Scientist: The target is a YbaB/EbfC family nucleoid-associated protein from an unclassified Rhodococcus.

Target sequence: MTRTEEFSSKVRRIQNEIDVIRGNGTSHGIQMTVSPTGRILSLEIPPHAYDLSPRALSDHIASAHASAYSDANERARNVRAELAEDPRVRRILTET

Starting binder: MLKKYFFQIILVIAYFFLRYSIYSDEKFQKKIEKMQKEMAKEFDKVTSEEEEQKLANEFLKKAANIIFEFYFKNKSIDIIKELEKLLKIN

Here is the predicted structure of the unmutated complex.
């Protein structure tokens, strides 16, 4: 296995670890899961949430997202640390 | 059937725009326009209130993801986002 293939294999392993991390958040019965980058993976809005005004519903969705994103970041702490300490990753991040 | 959920989520999405102040970006506008065209097409097909509600959940998820993608793209450097860019290259 070449050095390029060794780095690609490590990156794919880390990607697989990231892909299983989910943050959970709720607000007014709205349930959301997000990725460590804040991408919404699931959004469940119960029927009663649609009785809210459009503004209130948007506020609760934003609140559920903020909570889920915070949870996802906490769960991703070790993966972020592993990435930050790898010299090859750090070199790429310092190149513009 | 009045398209109750369709018109409600249009307003919900409008409040997202106001909250995040993102309506000047050309890439965002193109993504939103594409989603809105898809939304109109799919809501024309619904035959029940239950089906309409499920579609509303789906499009609220899509809209929120577009809005958050744009809102967060220049806020801070995220090492996981940078890794994802590298994976698209490789």
């Amino acid at each position: 296995m070449t050095r390029t293939e060794e780095f690609s294999s490590k990156v794919r392993r880390i990607q697989n670890e990231i892909d299983v991390i989910r943050g959970n958040g709720t607000s007014h019965g709205i349930q959301m899961t997000v990725s460590p980058t804040g991408r919404i993976l699931s959004l469940e809005i119960p029927p009663h949430a649609y009785d809210l005004s459009p503004r209130a519903l948007s506020d609760h969705i934003a609140s559920a997202h903020a909570s889920a994103y915070s949870d996802a970041n906490e769960r991703a702490r070790n993966v972020r640390a592993e990435l930050a300490e790898d010299p090859r990753v750090r070199r790429i991040l310092t190149e513009t | 059937m009045l398209k109750k959920y369709f018109f409600q989520i249009i307003l919900v999405i409008a409040y997202f725009f106001l909250r995040y102040s993102i309506y000047s970006d050309e890439k965002f506008q193109k993504k939103i326009e594409k989603m809105q065209k898809e939304m109109a097409k799919e809501f024309d097909k619904v035959t029940s209130e239950e089906e309409e509600q499920k579609l509303a959940n789906e499009f609220l998820k899509k809209a929120a993801n577009i809005i958050f993608e744009f809102y967060f793209k220049n806020k801070s450097i995220d090492i996981i986002k940078e890794l994802e860019k590298l994976l698209k290259i490789n």

The structures and outcomes here are model predictions, so experiments could show different effects on binding.

What happens with A56L, I80F and L87F in the binder?

Colleague: That candidate ranks far worse than the starting design. Originally, A56 in binder helix 3 lies against target Y50. In helix 4, I80 meets target I18, T37 and R80, while L87 meets target V11 and Q15. All the replacements are bulkier, so crowding is plausible, but the new binder cannot be placed reliably enough to tell.

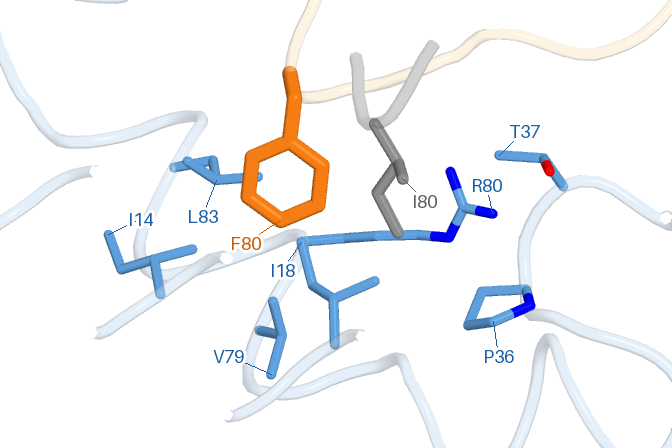
I80F, overlaid on the earlier pose near target I18, T37 and R80, with the old side chain gray, the new one orange and target residues blue. In every panel, a dashed line is a polar contact in that particular model; a bond that most other predictions lack is treated as absent in the text.

Scientist: And Y5F, F16Y and R19Y, in helix 1?

Colleague: They are predicted to destabilize the complex greatly. Y5 normally touches target Y50, F16 covers target S58 and I61, and R19 forms a salt bridge with target D59. Tyrosine cannot supply that positive charge, which may matter, though the candidate's placement is too uncertain to reveal new contacts.

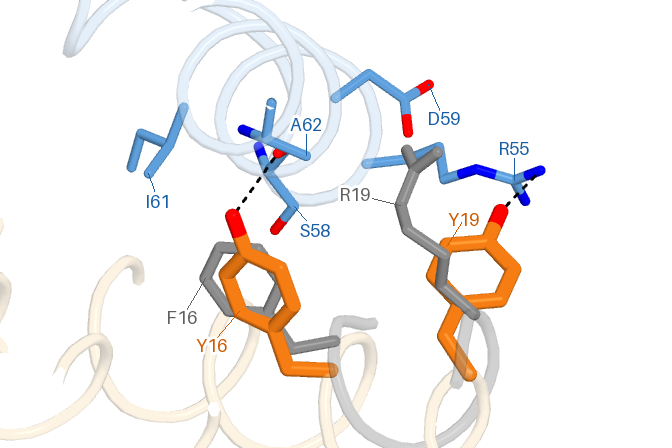
F16Y and R19Y near target S58, D59, I61 and A62.

Scientist: How do F16I, D78S and L87A fare?

Colleague: Far worse in rank, and the binder shifts. I16 still reaches target S58 and I61, but serine gives up D78's salt bridge with target R80. The short A87 leaves target V11 and Q15 and touches target F7 instead. Smaller side chains may anchor the helices less well.

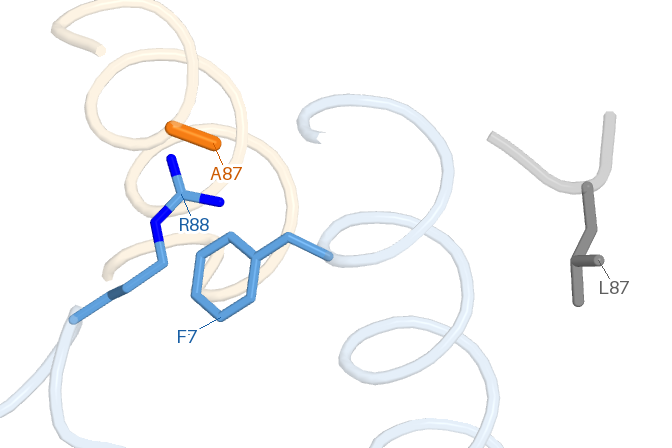
L87A near target F7 and R88, with the old binder overlaid on the new pose.

Scientist: Suppose D78S and L87A come with I80L instead.

Colleague: That ranks worse than the starting design, though less severely. Neither S78 nor A87 holds a lasting contact, and L80 keeps target I18 while losing target T37 and R80. The milder drop hints that F16I costs more than I80L, but neither is tested alone.

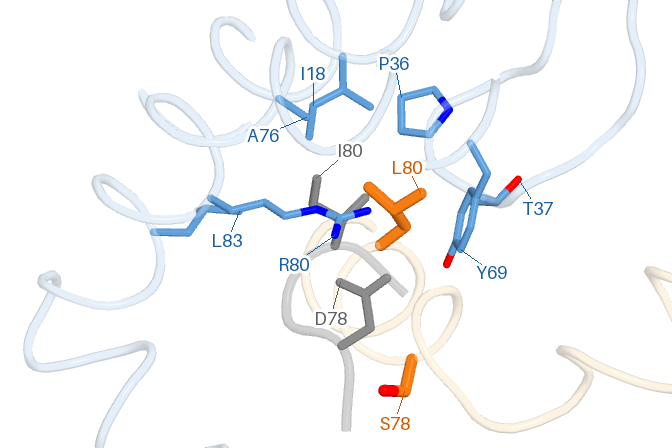
I80L and D78S near target I18, T37 and R80.

Scientist: What about V12A, R19Q and E82T?

Colleague: A large destabilization is predicted. V12 nestles among target P54, L57 and S58, which alanine only grazes. Neutral Q19 loses the salt bridge with target D59, and T82 lacks E82's contact with target L93. The likely cost is thinner packing together with a lost charge pair.

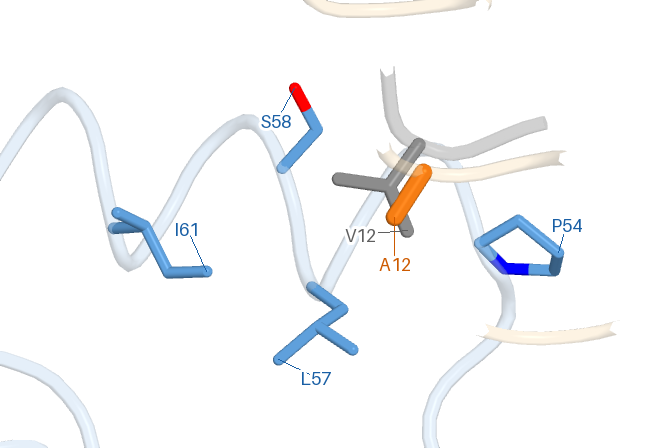
V12A beside target P54, L57 and S58.

Scientist: In helix 3, what do A56N, L60I and F68Y do?

Colleague: The candidate ranks far worse. Beforehand, A56 and L60 meet target Y50, L60 also meets target I45, and F68 rests against target I40 and H65. A polar asparagine or a differently branched isoleucine might disturb that packing, but without a trustworthy arrangement the cause stays open.

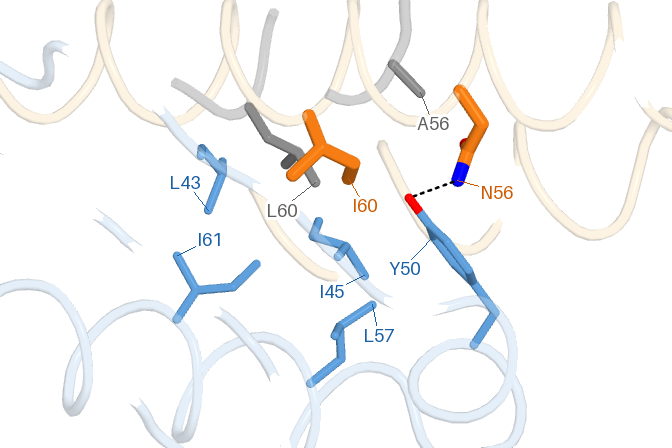
L60I and A56N near target L43, I45 and Y50.

Scientist: And Y15E, Y20E and K81D?

Colleague: These are predicted to destabilize the complex heavily. Y15 lies across target P54 and R55, Y20 brushes target A62, and K81 touches target T37. The acids remove aromatic surface and could repel target D59, but that is conjecture, since no dependable binding geometry emerges.

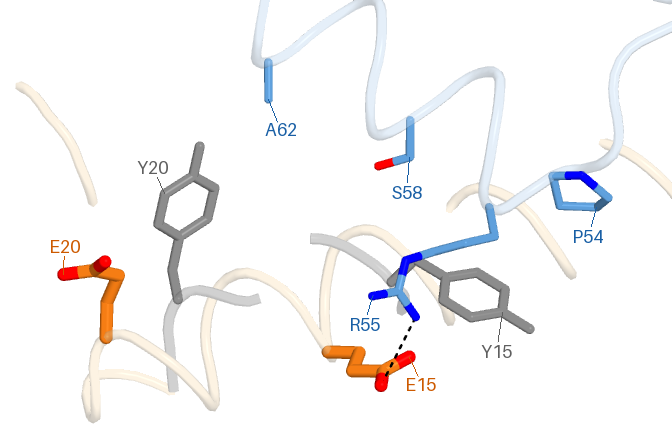
Y15E and Y20E near target P54, R55, S58 and A62.

Scientist: Where do Y5M, Q8F and F72H land?

Colleague: They rank far worse. M5 retains target Y50, and H72 retains target H65 and Y69. F8 spreads over the target's surface from Y50 to L57, but cannot make Q8's hydrogen bonds to the backbone of target Y50 and L52. The binder shifts, and its D78 parts from target R80. The extra packing apparently fails to compensate.

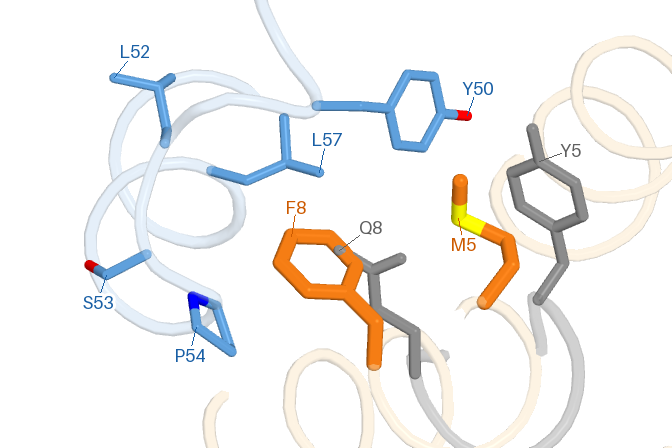
Q8F and Y5M beside target Y50, L52 and P54.

Scientist: What comes of Q8R, F68N and I79R?

Colleague: Strong predicted destabilization. R8 preserves the backbone hydrogen bonds, and N68 adds one to the backbone of target I40 while leaving target H65. R79, however, loses all of I79's contacts, with target R80, L83, A84, V89 and L93, and the binder moves. A charge probably suits that largely hydrophobic patch poorly.

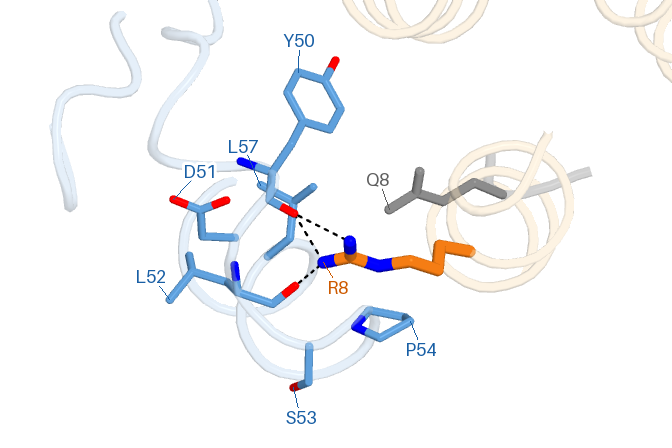
Q8R near target Y50, L52 and P54.

Scientist: How about R19Y, K61I and L86F?

Colleague: This one ranks far worse, with no credible placement on the target. K61 ordinarily lies along target I40 and L43 and hydrogen bonds to the backbone of target L41. Isoleucine's side chain cannot donate such a bond. R19's charge pair also goes, and L86, beside target I92, grows bulkier. Any of these could contribute.

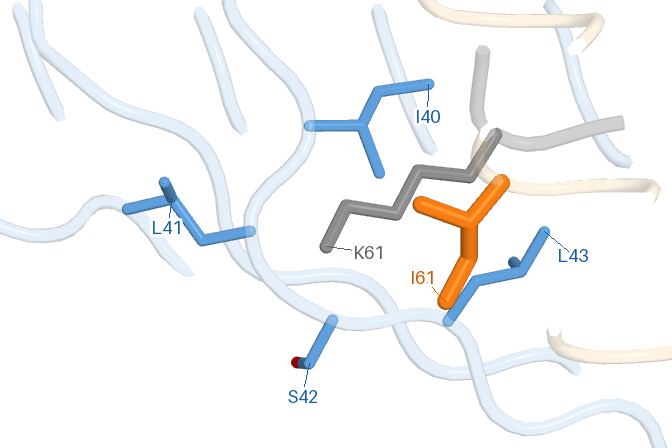
K61I beside target I40, L41 and L43.

Scientist: And I9V, F68Y and E82I?

Colleague: They are predicted to stabilize the complex, giving a new best design so far. Y68 moves from target I40 and H65 toward target T37, G38 and R39, hydrogen bonding to T37. I82 keeps the contact with target L93, offering it a more fitting hydrophobic partner. V9 drops a marginal contact with target Y50. F68Y also appears in an earlier, poorly ranked candidate, so its companions matter.

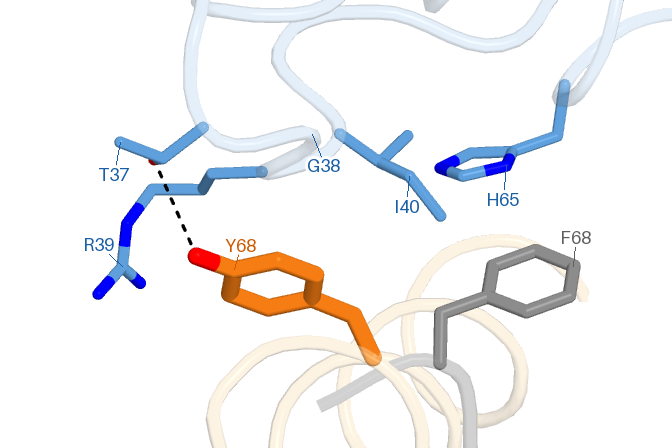
F68Y near target T37, G38, R39, I40 and H65.

Scientist: With those carried forward, what do F16S, F72N and I79V do?

Colleague: They rank far worse than the best design so far. F16 covers target S58 and I61, F72 covers target H65, and I79 fills the patch around target L83. Every substitution removes hydrophobic bulk, a plausible explanation, although the new contacts cannot be reliably assigned.

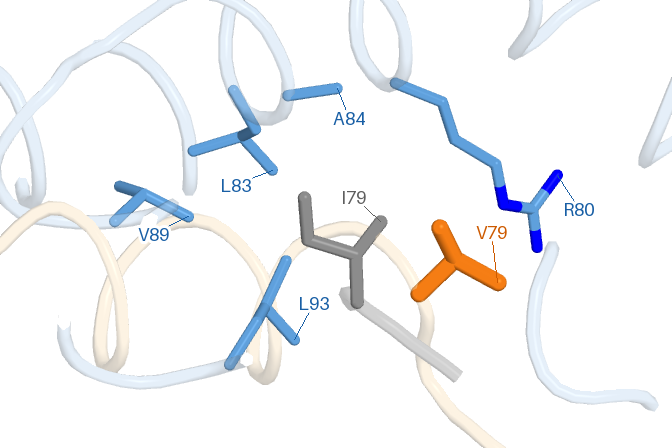
I79V, overlaid on the earlier pose near target L83, V89 and L93.

Scientist: What of Q8W, Y15I and I80S?

Colleague: The prediction is that they destabilize the complex. W8 touches target S53 and P54 but loses the hydrogen bonds to the backbone of target Y50 and L52. I15 keeps target P54 and R55 and adds target S58, whereas S80 lets go of target I18, T37 and R80. The losses at binder positions 8 and 80 seem the likelier costs.

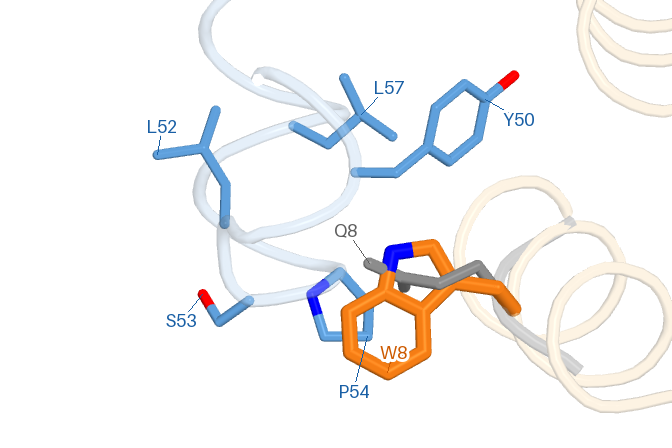
Q8W near target Y50, L52, S53 and P54.

Scientist: And A56G, F72K and I79L?

Colleague: That combination ranks far worse. G56 hardly reaches target Y50, and K72 disengages from target H65. L79 keeps only target L83 from I79's broad patch. Leucine is the same size as isoleucine, so shape may matter there as well as hydrophobicity.

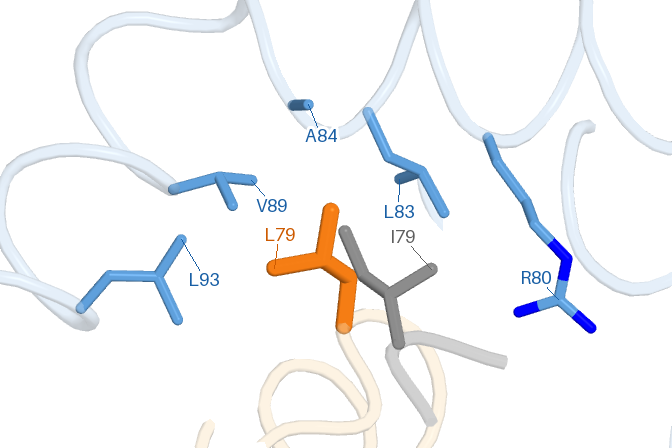
I79L near target R80, L83, A84, V89 and L93.

Scientist: How do R19E, A56P and D78S turn out?

Colleague: They are predicted to destabilize the complex sharply. E19 would put a like charge near target D59, and S78 cannot form a salt bridge with target R80. Proline could distort helix 3 where it meets target Y50. These are chemical inferences, because the binder's position is unresolved.

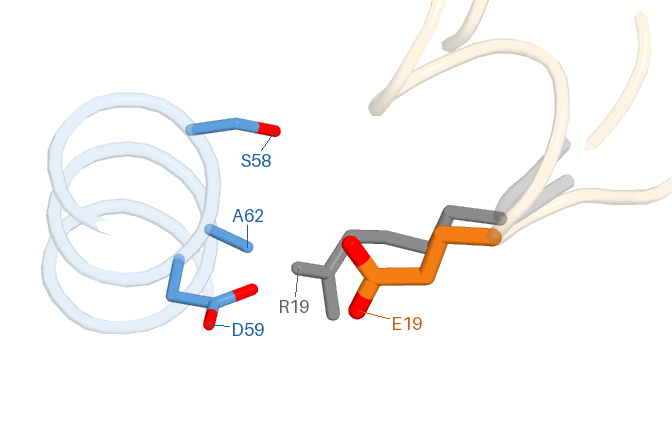
R19E near target S58, D59 and A62.

Scientist: What about A56V, N57S and E84R?

Colleague: The ranking is far worse. V56 still meets target Y50, and R84 leans more fully on target Q15. S57 trades N57's hydrogen bonds with target I45 and Y50 for one to the backbone of target L43. Binder K4 also loses its salt bridge with target D51, so the region around target Y50 may be less well held.

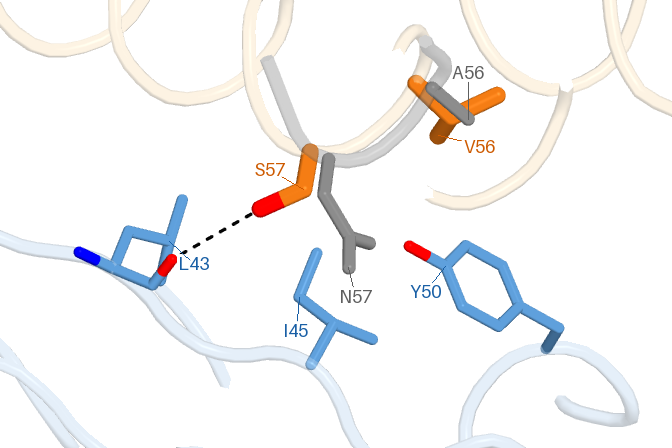
N57S and A56V near target L43, I45 and Y50.

Scientist: And V12H, Y15E and N57D?

Colleague: Substantial destabilization is predicted. D57 keeps N57's hydrogen bonds, and E15 still touches target P54 and R55. H12 retains target L57 but loses target P54 and S58, while binder Q8 loses its bonds to the target backbone. Histidine may be too large for valine's niche.

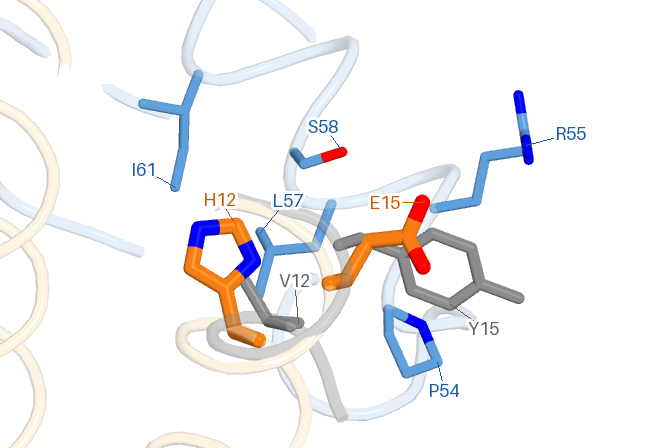
V12H and Y15E near target P54, R55, L57 and S58.

Scientist: What happens with N57L, A64M and I80D?

Colleague: This candidate ranks better and becomes the best design so far. Binder L57 exchanges asparagine's hydrogen bonds for hydrophobic contact with target L43 and I45. M64 reaches target I61, where alanine only skimmed target I40. D80 gives up isoleucine's packing and takes over the salt bridge with target R80 from binder D78. Fuller packing in helix 3 and a well-placed charge could explain the gain, though their shares are unknown.

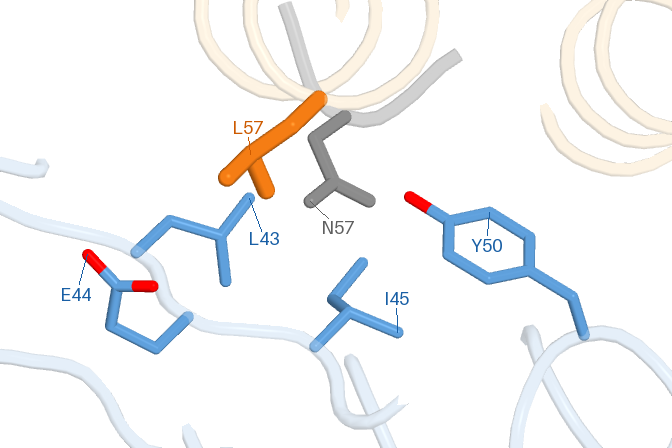
N57L beside target L43, I45 and Y50.

Scientist: From there, what do R19G, Y68F and L87A do?

Colleague: They rank far worse. G19 loses target D59 and A62, and A87 loses target V11 and Q15. Y68 by now rests against target I40 and H65, and F68 does the same, so the shortened side chains are the likelier cause.

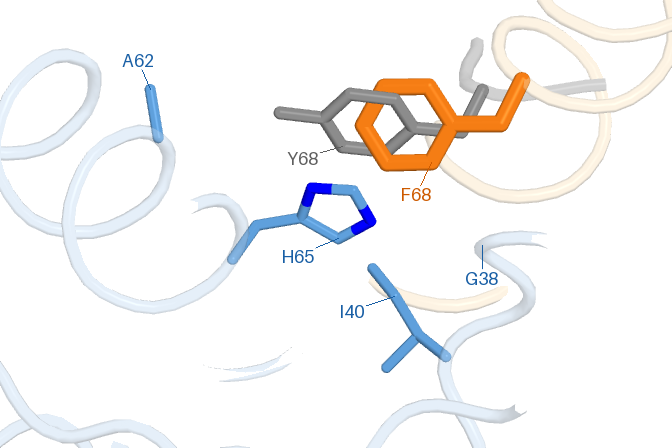
Y68F near target G38, I40 and H65.

Scientist: Which design is best overall?

Colleague: The one carrying I9V, N57L, A64M, F68Y, I80D and E82I. It ranks better than the start, and its interface is predicted with confidence.

Final binder: MLKKYFFQVILVIAYFFLRYSIYSDEKFQKKIEKMQKEMAKEFDKVTSEEEEQKLALEFLKKAMNIIYEFYFKNKSIDIDKILEKLLKIN

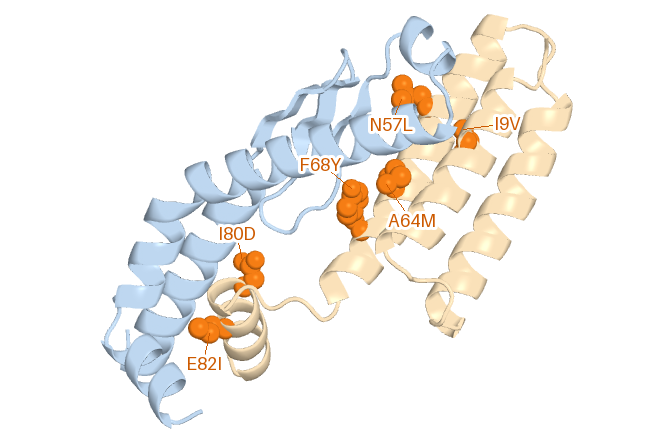
The final complex, with the target pale blue, the binder pale orange and side chains that differ from the start as orange spheres.

Scientist: So what does this target want from a binder?

Colleague: In binder helix 1, the predictions favor a hydrogen bond donor like Q8 for the backbone of target Y50 and L52, a compact V12 by target L57, aromatic Y15 and F16 over target P54 and I61, and positive R19 opposite target D59.

In helix 3, they favor a small A56 by target Y50, with hydrophobic L57, L60 and M64 against target L43, I45 and I61. K61 and N65 bond to the backbone of target L41 and I40, and aromatic Y68 and F72 cover target H65.

In helix 4, they favor isoleucine at 79 by target L83, an acid such as D80 facing target R80, and hydrophobic I82, L86 and L87 against target L93, F7 and V11.

Because substitutions always come in groups, advice on single positions is an inference. Still, the predictions argue against removing R19's charge, putting aromatics at binder position 8, replacing A56, F16, F72 or I79, and trimming L87 to alanine.